The target is a CinA family protein from Hymenobacteraceae.

Target sequence: MKPEELTQLMMKLKDKSLSLAFAESCTGGSLAAALSEATGTADVFLGSMVTYNAVAKNKVLGVKNETLKLYTAESQQVTNEMVQGLQKLLKADVCVAVTGLFGEGGSETAEKPVGTTFVSILFKDKVEEYRQVFKGDAQKMRDQAKDFIFQKLQETVERHFQHE

Starting binder sequence: SAAVAEAPGVLVIVAPGILRRLSPESRQRFIALVRELARLAAEPDDDDDEEIDRIREELIDFFDSEALRAFRRELRADEIDEERQ

Nothing was tested experimentally; all structures and effects on binding are model predictions.

## Candidate 1

L11A+R56L+F63L alters the starting design, the first reference. Binder Leu11 packs against target Val50 and shares a backbone hydrogen bond with it, Arg56 grazes the target around Lys59, and Phe63 rests on target Leu90. The prediction is a large loss. No reliable pose emerges, and the mutations' effects cannot be separated.

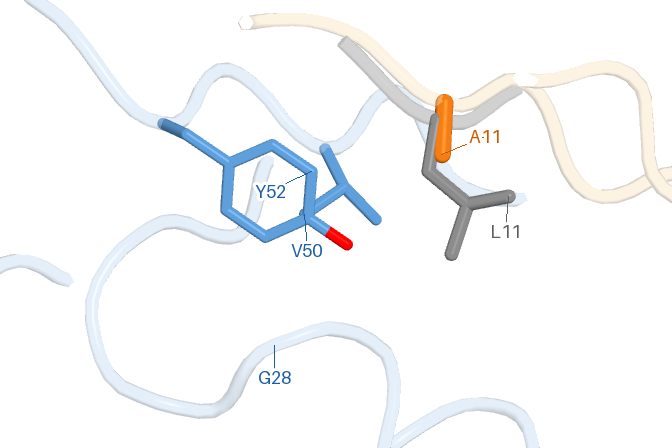
L11A beside target Gly28, Val50 and Tyr52, with the old side chain gray, the new one orange and target residues blue. The close-ups each come from a single predicted structure, whose polar contacts are dashed; only those that persist from model to model count as bonds in the text.

## Candidate 2

L11P+F63E replaces the binder residues touching target Val50 and Leu90. It is predicted to diminish binding sharply, leaving the pose uncertain. Proline cannot donate a backbone hydrogen bond and glutamate suits a leucine surface poorly, so either could be responsible.

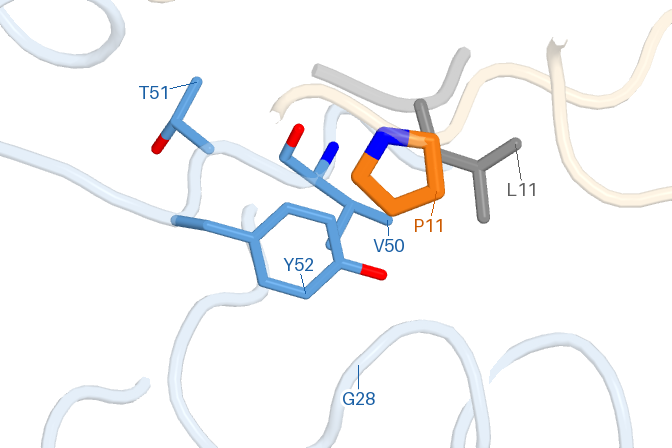
L11P, overlaid on the earlier pose, with target Gly28, Val50, Thr51 and Tyr52.

## Candidate 3

R56I replaces the helical arginine that skims target residues 58–62 and Leu89. It comes out far behind in the prediction. Binder Ile56 and Leu37 pack against target Val60, while binder Ala15 loses target Phe45. This site may prefer a long, positively charged side chain to a branched hydrophobic one.

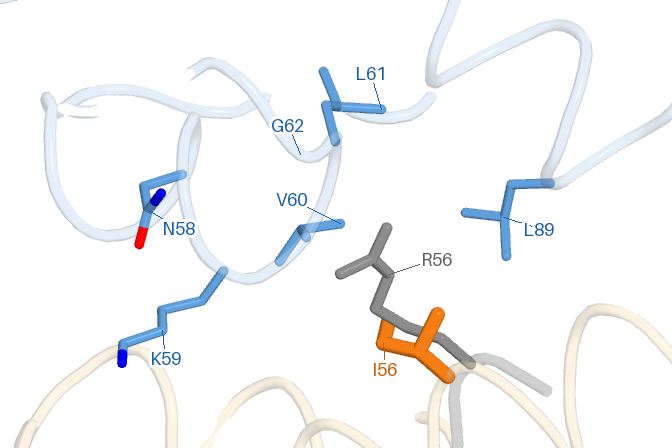
R56I with target residues Asn58 to Gly62 and Leu89.

## Candidate 4

A15G trims a loop alanine that touches target Phe45 and Leu46 and bonds to the Leu46 backbone. A large predicted gain makes this the reference. The backbone bond survives, binder Pro16 reaches target Thr41 and Ala42, and binder Asp45 forms a backbone hydrogen bond to target Lys59. Glycine may let the loop settle differently in this particular design.

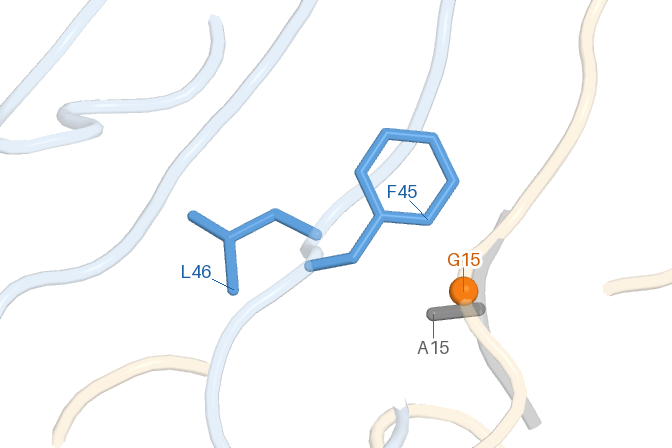
A15G with target Phe45 and Leu46.

## Candidate 5

D49V removes the binder aspartate that forms a salt bridge with target Lys59. Predicted binding is essentially unchanged. Valine makes no lasting contact, but binder Leu40 gains a backbone hydrogen bond to that lysine amid other shifts, suggesting the bridge is dispensable.

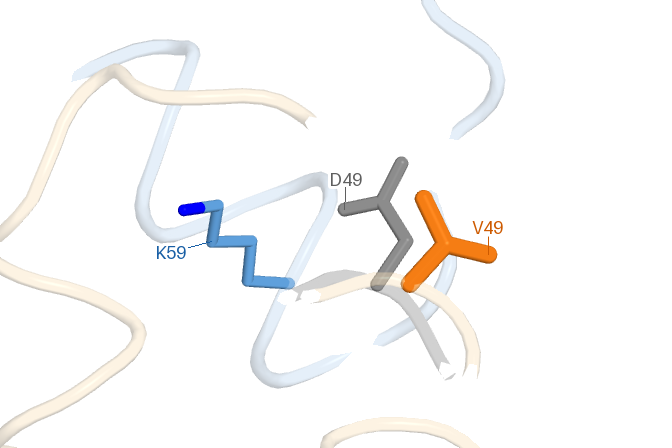
D49V with target Lys59.

## Candidate 6

L11R+V12I changes adjacent strand residues that pack against target Val50 and Met49, respectively. The pair is predicted to boost binding and becomes the reference. Binder Arg11 retains both interactions with Val50, packs against target Tyr52 and hydrogen-bonds to the target Gly28 backbone, while Ile12 stays on Met49. Arginine's long stem and polar tip plausibly suit this spot, although neither mutation is tested alone.

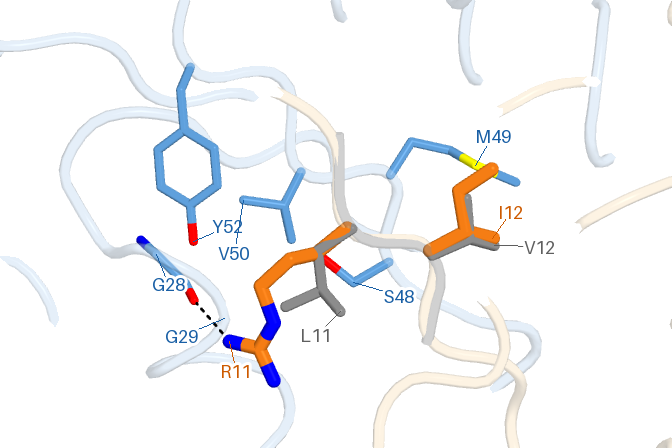
L11R+V12I with target Gly28, Gly29, Ser48, Met49, Val50 and Tyr52.

## Candidate 7

R56K exchanges an arginine that now hydrogen-bonds to the target Lys59 backbone and touches target Leu89. The prediction is level with the reference. Lysine keeps both contacts and also bonds to the target Val60 backbone. Unlike isoleucine, both basic residues can donate side-chain hydrogen bonds, which may explain the preference.

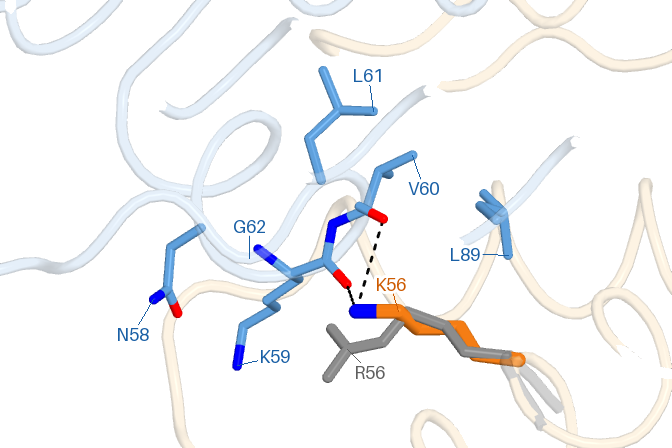
R56K with target residues Asn58 to Gly62 and Leu89.

## Candidate 8

R20L+F63V replaces an arginine grazing target Ala42 and Asp43 and a phenylalanine now covering target Leu46, Leu90 and Lys91. Predicted binding hardly moves. Binder Leu20 only brushes Ala42, and Val63 keeps Leu90 and Lys91 but loses Leu46. A smaller hydrophobic residue appears adequate at 63 in this combination.

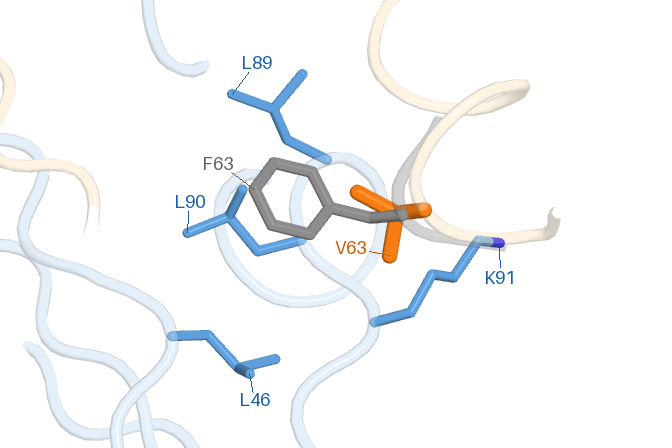
F63V with target Leu46, Leu89, Leu90 and Lys91.

## Candidate 9

E43P changes a binder loop glutamate in glancing contact with target Val55 and Lys59. There is no appreciable predicted effect. Proline has no persistent partner, consistent with a peripheral position.

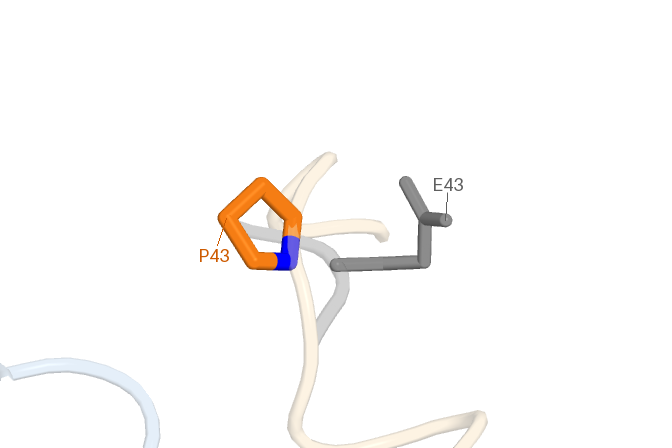
E43P, with no target residue near enough to draw.

## Candidate 10

G9P+I52L alters a loop glycine bonded to the target Tyr52 backbone and a helical isoleucine lying against target Lys59. The result is a large predicted loss. Both contacts persist, but binder Asp49, Arg56 and Phe63 lose target Lys59, Leu89 and Leu46, respectively, while other contacts form. A stiffer loop or reshaped side chain may shift the binder, though the contacts do not identify a cause.

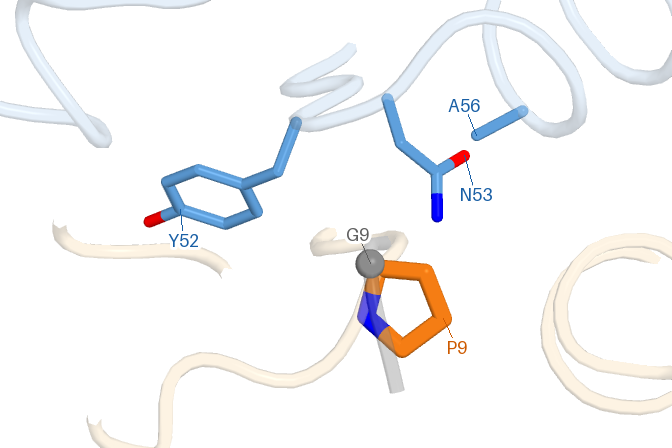
G9P with target Tyr52, Asn53 and Ala56.

## Candidate 11

D49W substitutes tryptophan for the aspartate paired with target Lys59. It comes out even in the prediction. The ring finds no stable contact, while binder Leu40 and Glu43 gain backbone hydrogen bonds to the lysine. As with valine, other contacts may compensate for the salt bridge.

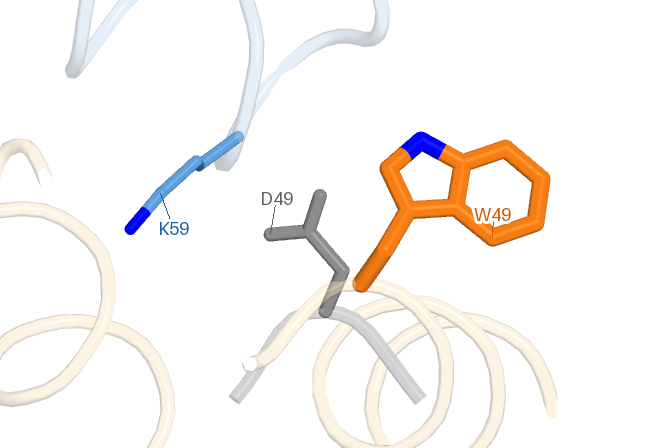
D49W with target Lys59.

## Candidate 12

V14I+I18V+L75M changes three binder residues: Val14 grazes target Leu46 and Gly47, Ile18 packs against Leu46, and Leu75 touches target Lys14, Ser17 and Asp43. The combination comes out ahead in the prediction and becomes the reference. Positions 14 and 18 keep their contacts, while Met75 holds none steadily. Binder Phe71 gains packing against target Ser19 and Leu46 and a backbone hydrogen bond to Ser19. That repositioning may explain the gain, but no single mutation can be credited.

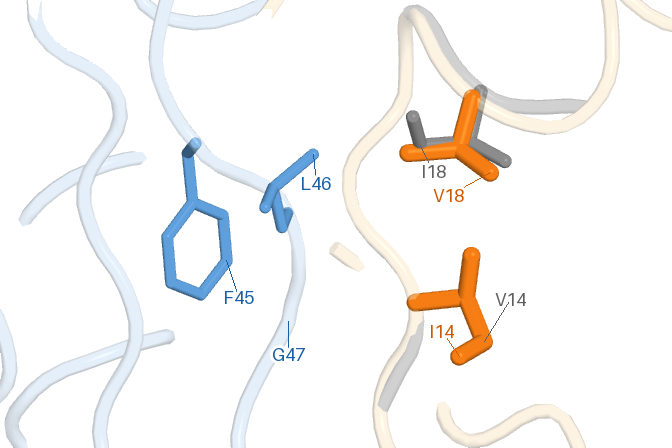
I18V+V14I with target Phe45, Leu46 and Gly47.

## Candidate 13

R76M replaces a helical arginine with no regular target partner. Predicted binding stays about the same. Methionine also lacks a partner, so this position probably lies outside the interface.

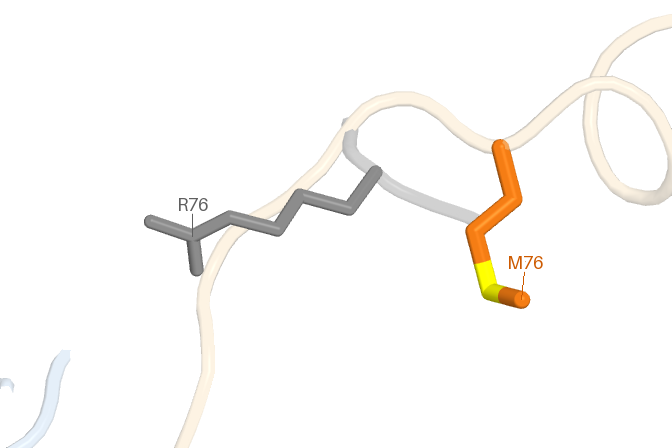
R76M, with the old binder overlaid on the new pose and no target residue near enough to draw.

## Candidate 14

D46F changes a binder loop aspartate that only brushes target Lys59. The prediction shows neither gain nor loss. Phenylalanine is equally marginal, and binder Leu37 gains target Val60 as binder Asp45 loses its bond to Lys59. The ring apparently finds little surface to cover.

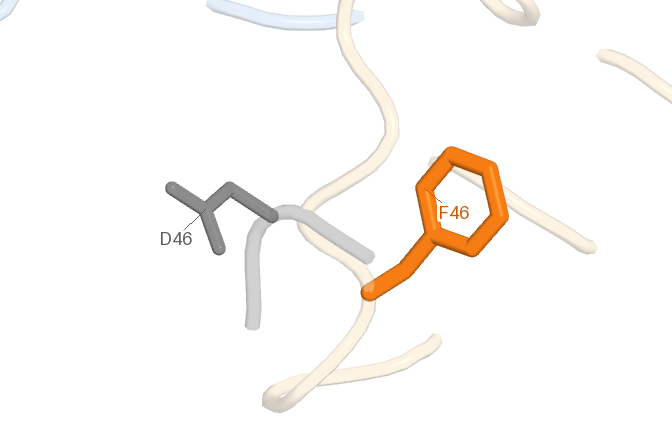
D46F, with the old binder overlaid on the new pose and no target residue near enough to draw.

## Candidate 15

G15A+I52V+R73A alters the glycine bonded to target Leu46, the isoleucine on target Lys59, and an arginine that packs against target Leu18 and Asp93 and forms a salt bridge with the latter. Predicted binding holds steady. Binder Ala15 regains target Phe45 and Leu46 packing, Val52 stays on Lys59, and Ala73 makes only a backbone hydrogen bond to Asp93. Glycine's earlier advantage thus seems dependent on context, or is offset by the accompanying mutations.

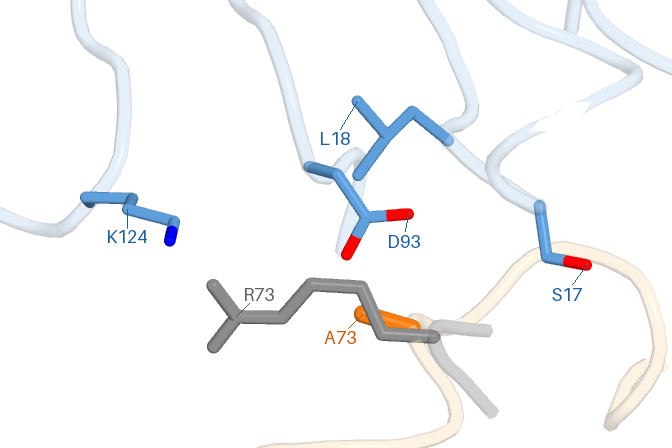
R73A with target Ser17, Leu18, Asp93 and Lys124.

## Candidate 16

I12L+F71R+R72Y replaces the isoleucine on target Met49, the phenylalanine covering target Ser19, Asp43, Val44 and Leu46, and an arginine skimming target Ser17 and Asp93. It matches the reference in the prediction. Binder Leu12 spans Met49 and target Val60, Arg71 and Tyr72 make no lasting contact, and binder Arg20 and Arg21 lose their salt bridges to Asp43. New packing may offset these losses, but the result weakens the case that Phe71 drove candidate 12's gain.

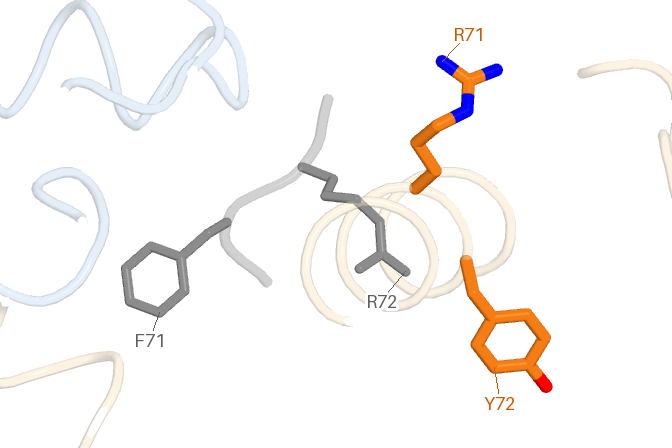
F71R+R72Y, with the old binder overlaid on the new pose and no target residue near enough to draw.

## Final design

Candidate 12 is the best overall, carrying L11R+V12I+V14I+A15G+I18V+L75M. It comes out far ahead of the start in the prediction, with a confidently modelled interface.

Final sequence: SAAVAEAPGVRIIIGPGVLRRLSPESRQRFIALVRELARLAAEPDDDDDEEIDRIREELIDFFDSEALRAFRREMRADEIDEERQ

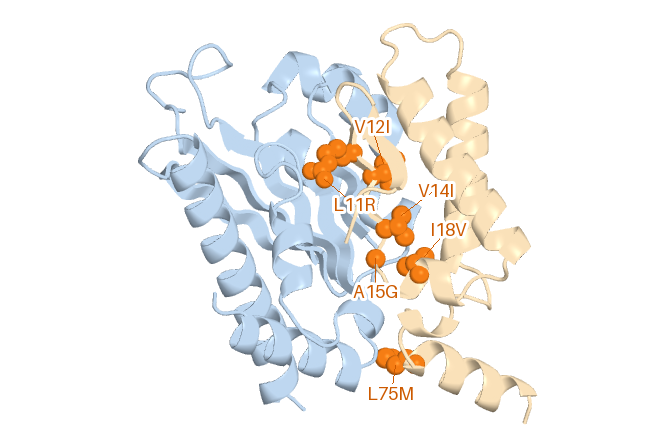
The final complex, with the target pale blue, the binder pale orange and side chains that differ from the start as orange spheres.

The predictions favor a binder whose strand and flanking loops pair with the target backbone, through positions 9, 11, 13 and 15 bonding to target Tyr52, Val50, Ser48 and Leu46. Along this stretch they favor arginine at 11, aliphatic residues at 12 and 13 against target Met49 and Ala32, and glycine at 15, although alanine is tolerated there in one combination.

Beside the strand, the preferred design places hydrophobic side chains at binder 18 on target Leu46, at 52 on target Lys59, and at 60 and 63 across target residues 88–91. Position 56 favors arginine or lysine, which can reach the target backbone around Lys59. Salt bridges to target Asp43, Lys59 and Asp93 appear replaceable, and the substitutions tried at binder 43, 46, 49 and 76 bring no predicted benefit.

The clearest mutation to avoid is R56I. The predictions also disfavor L11A+R56L+F63L, L11P+F63E and G9P+I52L, though only as combinations, since none of their components is tested alone.